# A helical minibinder against the relaxosome protein TraM

The starting design is a 73-residue minibinder with three helices, and modelling finds no dependable way to seat it on its target, the relaxosome protein TraM of Escherichia coli. None of the binders described here has been made or assayed; their structures and binding effects are all predictions.

Target sequence: MAKVQAYVSDEIVYKINKIVERRRAEGAKSTDVSFSSISTMLLELGLRVYEAQMERKESAFNQAEFNKVLLECAVKTQSTVAKILGIESLSPHVSGNPKFEYANMVEDIRDKVSSEMERFFPENDEE

Starting design: GPMTPAERSERLAQLVVIMAHDLGPSDDYSEEEVEAAEQEYRELAKQVTPEEKAQAFVLYEAAAEEEKRRAGQ

Each step makes one or two substitutions in the template, meaning the best design so far. Substitutions always belong to the binder, and target residues are identified as TraM's.

## The helical faces

Step 1 makes L23D in helix 1, where the leucine has no contacts that can be trusted. The predicted call is that binding stays flat, as poor as before. Trading a hydrophobic side chain for a charged one leaves the binder's placement unresolved, so little can be learned about the position. The starting design remains the template.

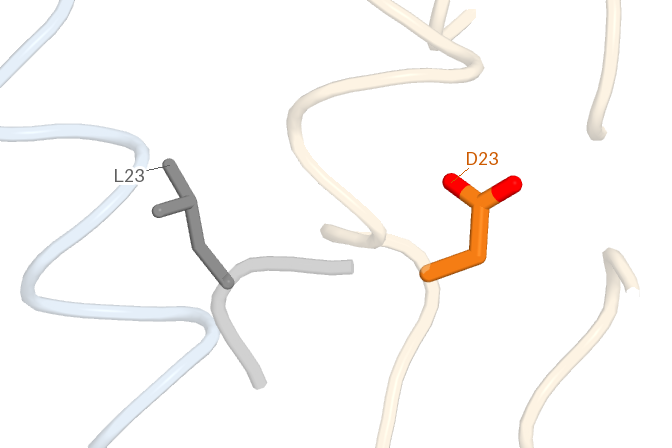
L23D, with the old binder laid onto the new pose, the old side chain gray and the new one orange; target residues are blue in close-ups, but none is near enough to appear here. These views use one predicted model apiece and draw its polar contacts as dashes; the description keeps to bonds found in a majority of the models.

Step 2 enlarges an aromatic residue of helix 2 with Y41W, again at a position with no assignable partners. The change is computed to be neutral for binding. The variant docks no more convincingly than the template, and Y41 stays.

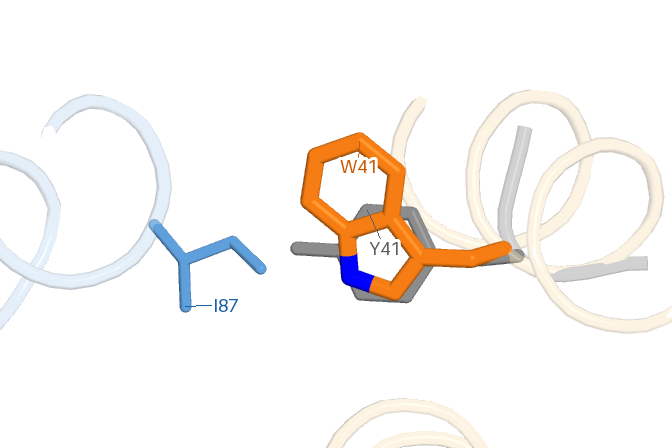
Y41W near TraM I87, with the old binder laid onto the new pose.

Step 3 alters helices 2 and 3 with R42K/F57R; neither old residue has a defined place on the target. With this pair, predicted binding improves, and the variant becomes the template. The binder now takes up a recognizable position: K42 lies against TraM A103 and forms a salt bridge with TraM E107, while R57 rests on TraM I87 and L90. Lysine and arginine carry their charge on a hydrocarbon stem, which may suit a surface where nonpolar and polar groups adjoin. The credit cannot be divided between the two substitutions.

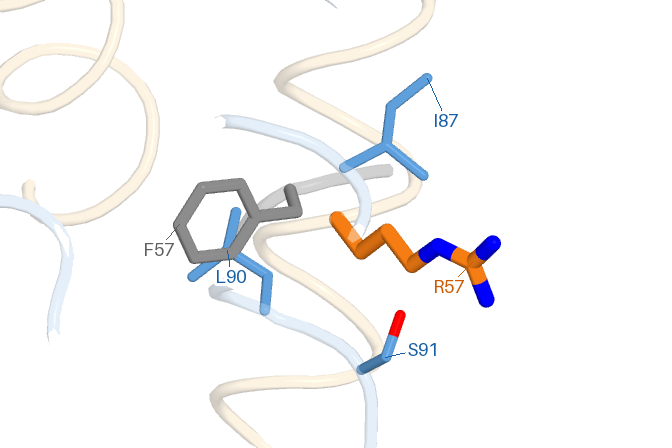
F57R with TraM I87, L90 and S91, the old binder superimposed on the new pose.

Step 4 makes H21D/K68L, in helices 1 and 3, replacing two residues that have no lasting contact with the target. Afterwards, the binder is predicted to hold on slightly more tightly than the template does, and both substitutions are carried forward. D21 still has no steady partner, but L68 meets TraM K83, plausibly along the lysine's stem. Elsewhere, A20 reaches TraM Y102, and P25 and the G24 backbone engage TraM Q78, while A56 draws away from TraM L90. The small gain could come from the leucine or from this wider settling.

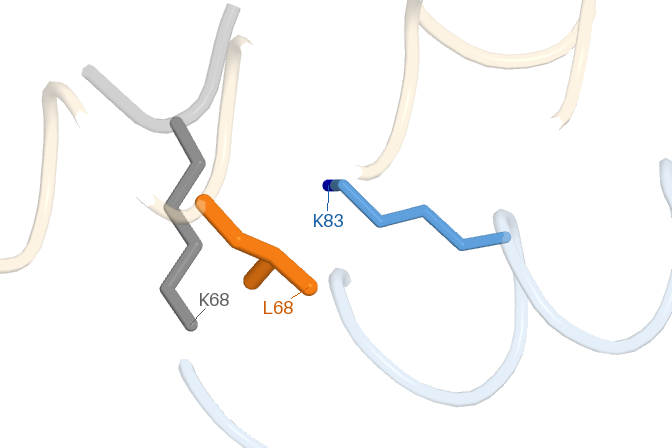
K68L beside TraM K83.

Step 5 makes Y60E/E61L in helix 3, where Y60 covers TraM G86 and I87, and E61 also touches that isoleucine. Here the prediction is that binding is sharply down, and the template is unchanged. The variant has no reliable bound arrangement. A glycine in a helix leaves a shallow hollow that a ring can cover, and a carboxylate there would probably shed water with little in return, although this step alone cannot separate the two substitutions.

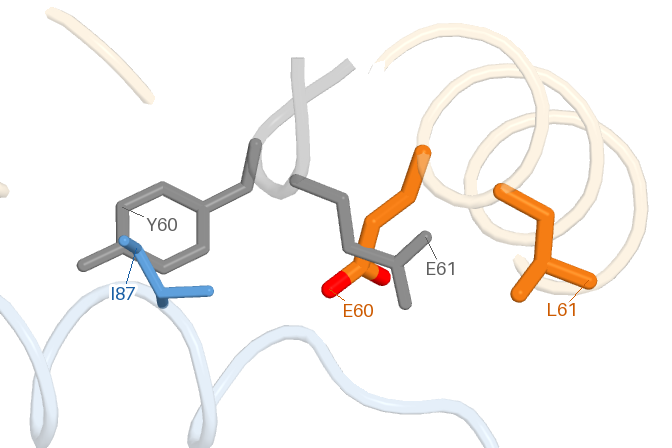
Y60E/E61L near TraM I87, with the old binder laid onto the new pose.

## The stretch from TraM E101 to R110

Step 6 makes A45N in helix 2, at an alanine that only grazes TraM E101. The change hurts predicted binding, and A45 stays. The binder's position becomes uncertain, leaving no new contacts to interpret. One possibility is that this edge of the interface accommodates a larger side chain poorly.

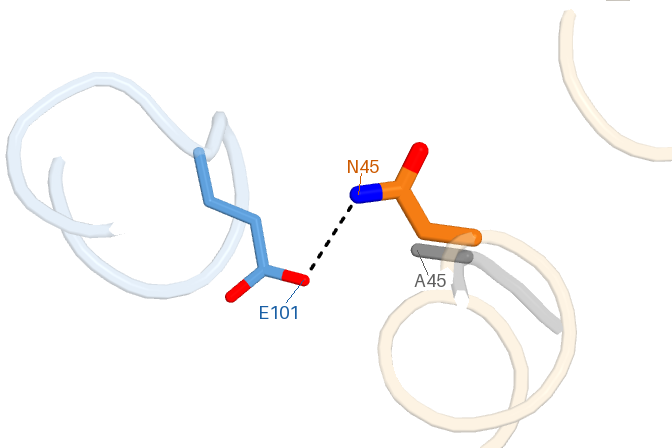
A45N beside TraM E101.

Step 7 makes M19W in helix 1, where the methionine lies against TraM Y102 and A103. With tryptophan here, modelled binding suffers greatly, and M19 is kept. No convincing complex remains. Methionine is slender and can bend to fit its surroundings, whereas the broad, rigid indole probably cannot occupy the same space without displacing the helix.

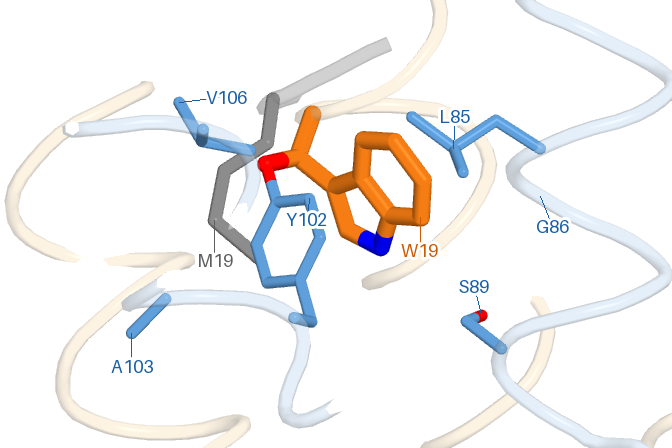
M19W among TraM L85, G86, S89, Y102, A103 and V106.

Step 8 makes E38W in helix 2, replacing a glutamate that forms a salt bridge with TraM R110. After this substitution, the binder is expected to hold on far more loosely than the template does, so E38 stays. The variant cannot be placed with confidence. Loss of the charge pair is a likely cause, though the added bulk may matter as well.

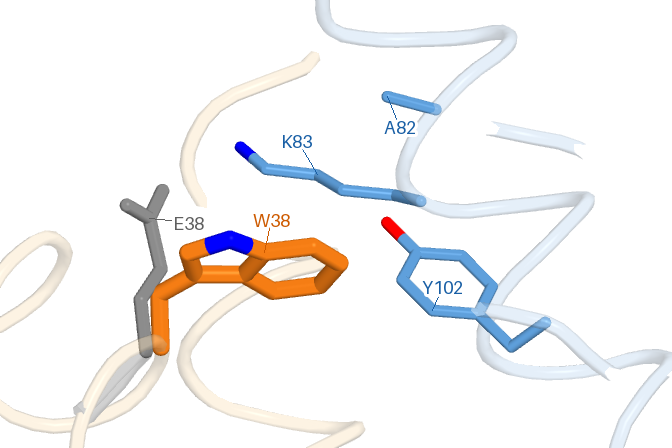
E38W with TraM A82, K83 and Y102, the old binder superimposed on the new pose.

## Helix 3 against TraM I87 and L90

Step 9 makes Y60T/E61I, returning to the tyrosine over TraM G86 and I87 and the glutamate on TraM I87. The computed call is that binding is about flat, and the template stands. Both new side chains touch TraM I87, while V16 takes up contact with TraM G86. L12 and A20 also reach TraM L90 and A82, respectively. Against this, K53 leaves TraM L90, and hydrogen bonds are lost from the G24 backbone to TraM Q78 and from R57 to TraM S91. Added packing by helix 1 may offset the losses.

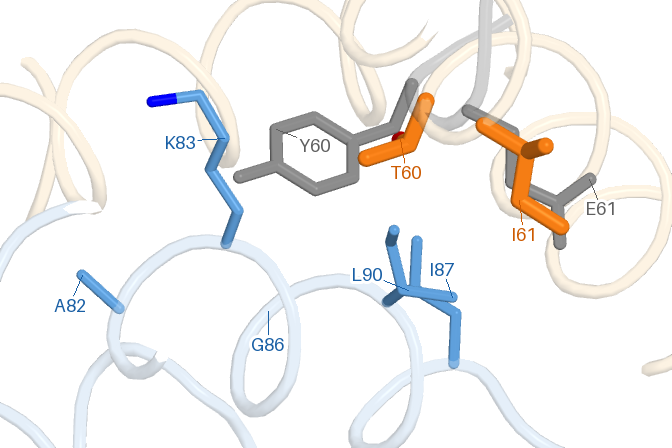
Y60T/E61I facing TraM A82, K83, G86, I87 and L90.

Step 10 makes Y60F/E61L at the same two residues on the TraM G86 and I87 patch. The change is predicted to be roughly neutral for binding and is not adopted. F60 spreads across TraM K83, G86, I87 and L90, and L61 touches TraM I87, but K53, R57 and E67 each lose some packing. The tyrosine hydroxyl appears dispensable. This variant also differs from that of step 5 only at position 60, which points to the glutamate there as the cause of that large loss.

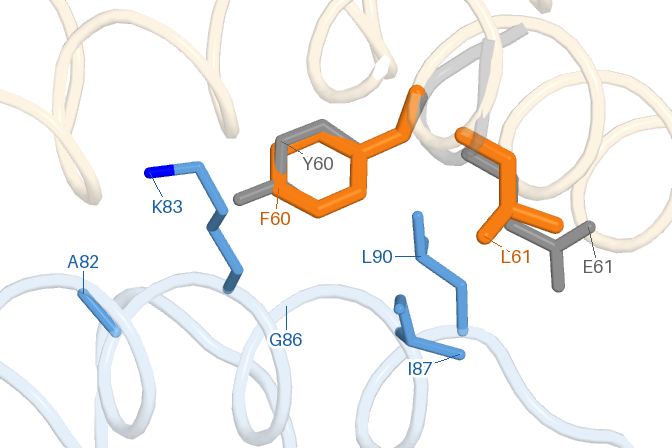
Y60F/E61L facing TraM A82, K83, G86, I87 and L90.

Step 11 makes K53Y/R57I. In the template, K53 leans on TraM L90 and pairs with TraM E101; R57 lies along TraM I87, L90 and S91, hydrogen bonding to the serine and to the isoleucine's backbone. With both replaced, predicted binding suffers severely, and the template is retained. The binder no longer has a well-defined seat. The new residues could supply nonpolar surface, but neither can form a salt bridge, and the isoleucine side chain cannot hydrogen bond. Those losses or a poorer fit may be responsible, and neither substitution can be blamed alone.

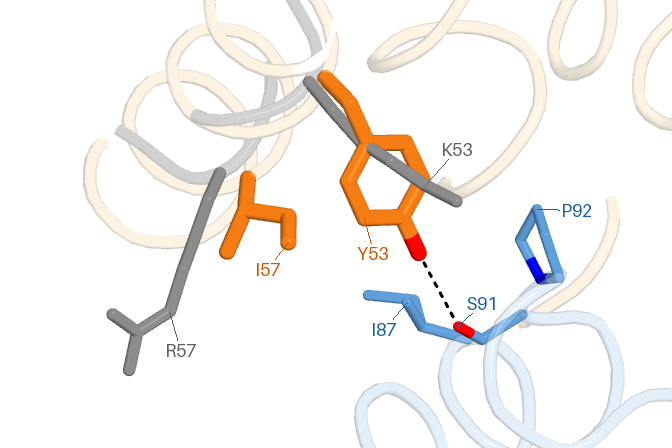
K53Y/R57I near TraM I87, S91 and P92, with the old binder laid onto the new pose.

## Helix 2 beside TraM E101

Step 12 makes Y41S. In the present template, this tyrosine hydrogen bonds to TraM E101 and lies across TraM E101, Y102 and A103. After the substitution, the binder is modelled as holding on more loosely than the template does, and Y41 stays. The docking becomes uncertain. Serine keeps a hydroxyl, but is presumably too short to deliver it to the glutamate or to replace the ring's surface.

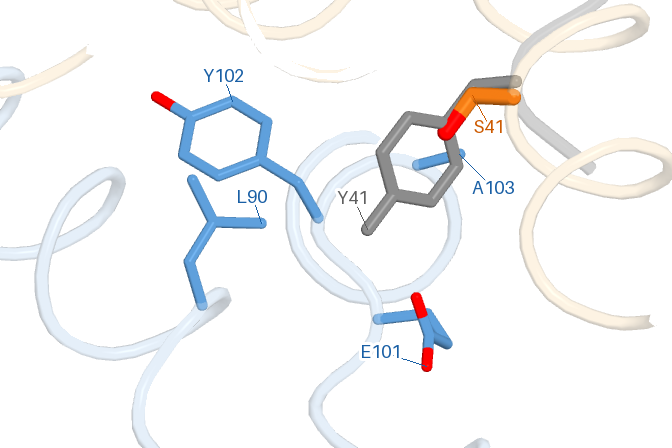
Y41S with TraM L90, E101, Y102 and A103.

Step 13 makes G1S/Y41S, replacing the same tyrosine along with the N-terminal glycine, which has no regular partner on the target. The predicted call is that binding is down, and neither substitution is kept. This time the complex can be interpreted: S1 remains free, and S41 merely brushes TraM A103, without the hydrogen bond to TraM E101. L12, V16 and E38 gain packing, while A20, G24 and R57 lose contacts. Together with step 12, this suggests that small shifts elsewhere do not make up for the tyrosine.

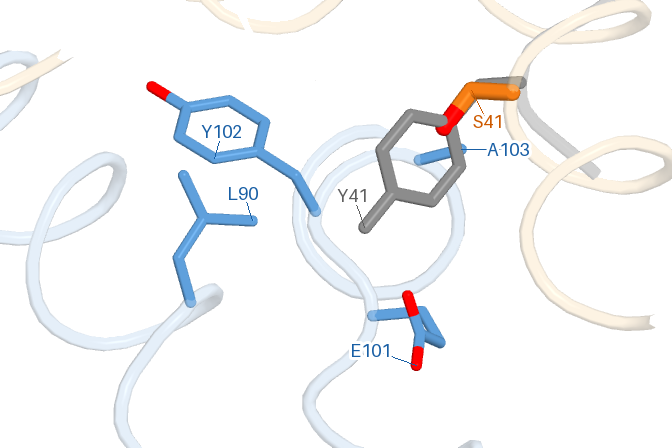
Y41S in the G1S/Y41S variant, with TraM L90, E101, Y102 and A103.

Step 14 makes P25N/A45R. P25, in the loop after helix 1, rests on TraM V75, Q78 and S79, and A45 is just within reach of TraM E101. With this pair, computed binding suffers, so the template stands. N25 touches only TraM Q78, and R45 lies against TraM E101 without forming a salt bridge. The backbones of L23 and G24 both lose their hydrogen bonds to TraM Q78, and A20 moves from TraM Y102 to A82. New contacts by L12 and Y41 apparently do not compensate. Either substitution could be at fault, although step 6 also suggests that position 45 prefers a small residue.

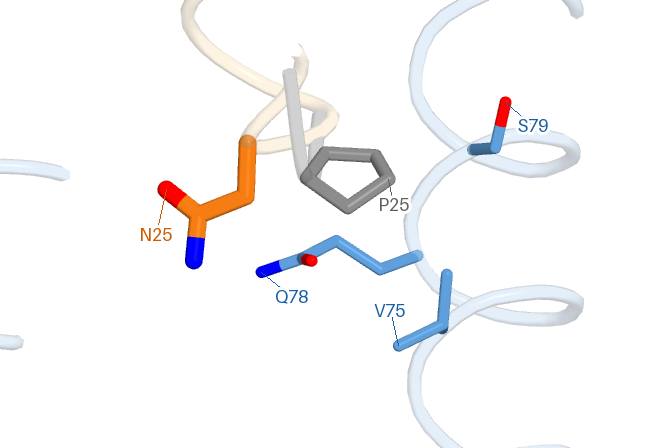
P25N beside TraM V75, Q78 and S79.

## The surface from TraM Q78 to K83

Step 15 makes A64V in helix 3, where the alanine touches TraM K83. With valine here, predicted binding improves, and the variant becomes the template. V64 meets the same lysine, while L68 loses its contact there and R57 gives up its hydrogen bond to the TraM I87 backbone. No new partner accounts for the gain, but valine's branched side chain may cover the lysine's stem more snugly.

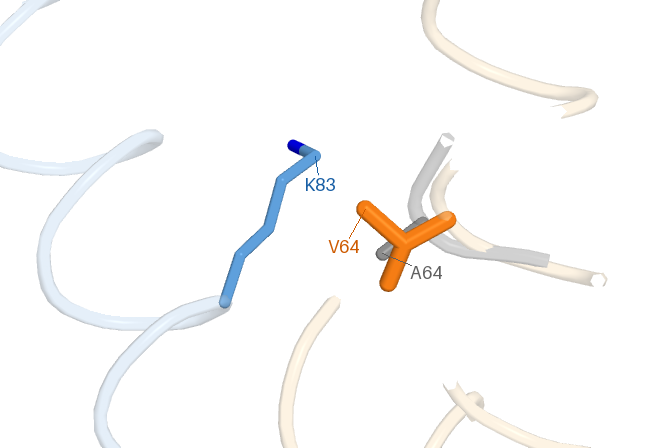
A64V against TraM K83.

Step 16 makes A20S in helix 1, at an alanine that abuts TraM Y102. Afterwards, the binder is expected to hold on about as tightly as the template does, and A20 stays. S20 touches both TraM A82 and Y102, while K53 slips off TraM L90. Serine seems small enough to fit, but its hydroxyl finds no hydrogen bond on the target.

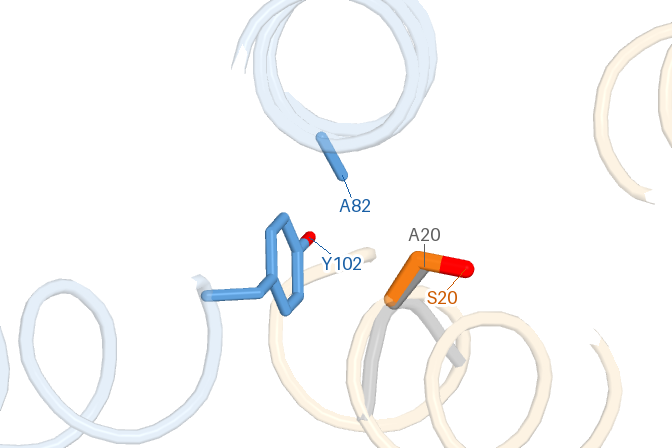
A20S with TraM A82 and Y102.

Step 17 makes L23T/A56L. The L23 side chain sits against TraM A82 and I109, and its backbone hydrogen bonds to TraM Q78; A56, in helix 3, makes only glancing contact with TraM L90. The change hurts predicted binding badly and is set aside. No trustworthy placement survives. Threonine may be too short and polar to replace the leucine, or the new leucine at 56 may crowd the interface, and the pair does not distinguish these explanations.

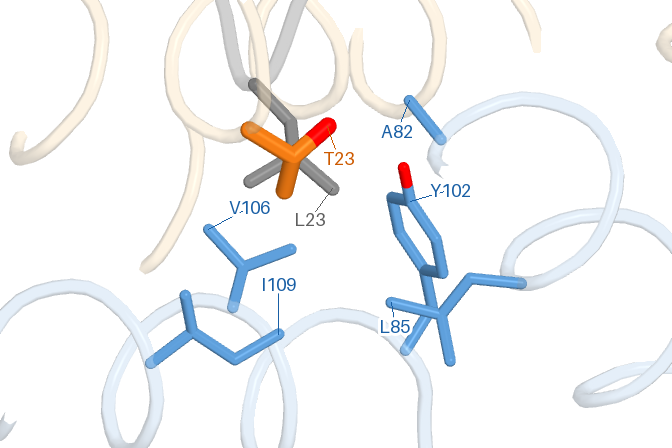
L23T among TraM A82, L85, Y102, V106 and I109.

Step 18 makes P25G, replacing the loop proline that lies on TraM V75, Q78 and S79. The change is predicted to help binding, and the variant becomes the template. G25 scarcely reaches TraM Q78, and the G24 backbone loses its hydrogen bond to that residue, so the contacts do not explain the gain. Glycine permits backbone angles that other residues adopt less readily, and it may let the loop relax as the helices settle.

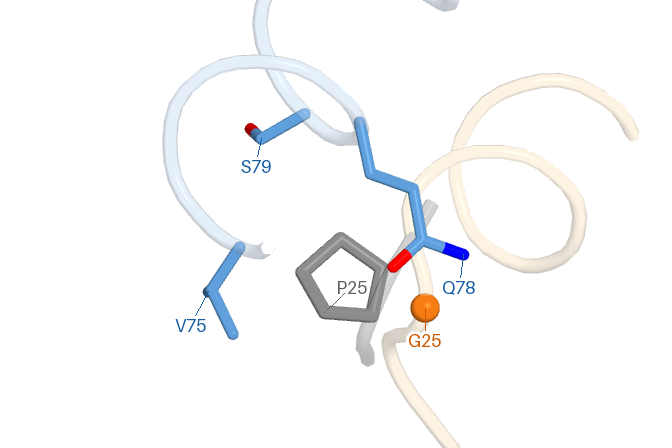
P25G beside TraM V75, Q78 and S79.

## The interface as a whole

The best design of the series comes from step 18 and carries H21D/P25G/R42K/F57R/A64V/K68L. Its predicted binding is far better than that of the starting design, though confidence in the modelled interface is only moderate.

Final design: GPMTPAERSERLAQLVVIMADDLGGSDDYSEEEVEAAEQEYKELAKQVTPEEKAQARVLYEAAVEEELRRAGQ

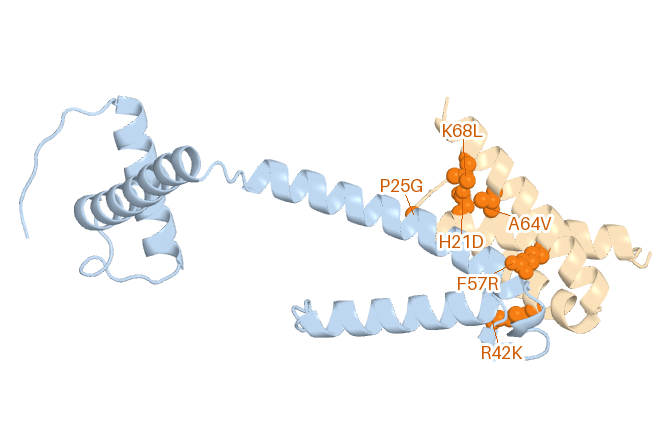
The final complex, with TraM pale blue, the binder pale orange and the side chains that differ from the starting design as orange spheres.

The predictions favor a binder that covers TraM's exposed nonpolar groups with closely fitting side chains. On helix 1, V16, M19 and a small residue at 20 gather around TraM Y102, and L23 reaches TraM A82 and I109. On helix 2, tyrosine at 41 supplies both a broad ring and a hydrogen bond to TraM E101. On helix 3, position 60 suits an uncharged residue near TraM G86 and I87, position 61 accepts glutamate or an aliphatic residue in the pairs tried, and valine is preferred to alanine at 64.

Around this packing, the favored design matches charges: E38 with TraM R110, K42 with TraM E107, K53 with TraM E101, and E67 with TraM K83. The long side chains of K53 and R57 also lie on TraM L90. In the loop, glycine at 25 is favored even though it touches less of the target than proline does.

The predictions disfavor tryptophan at 19 or 38, serine at 41, asparagine at 45 and glutamate at 60. They also disfavor K53Y/R57I, P25N/A45R and L23T/A56L, each judged only as a pair.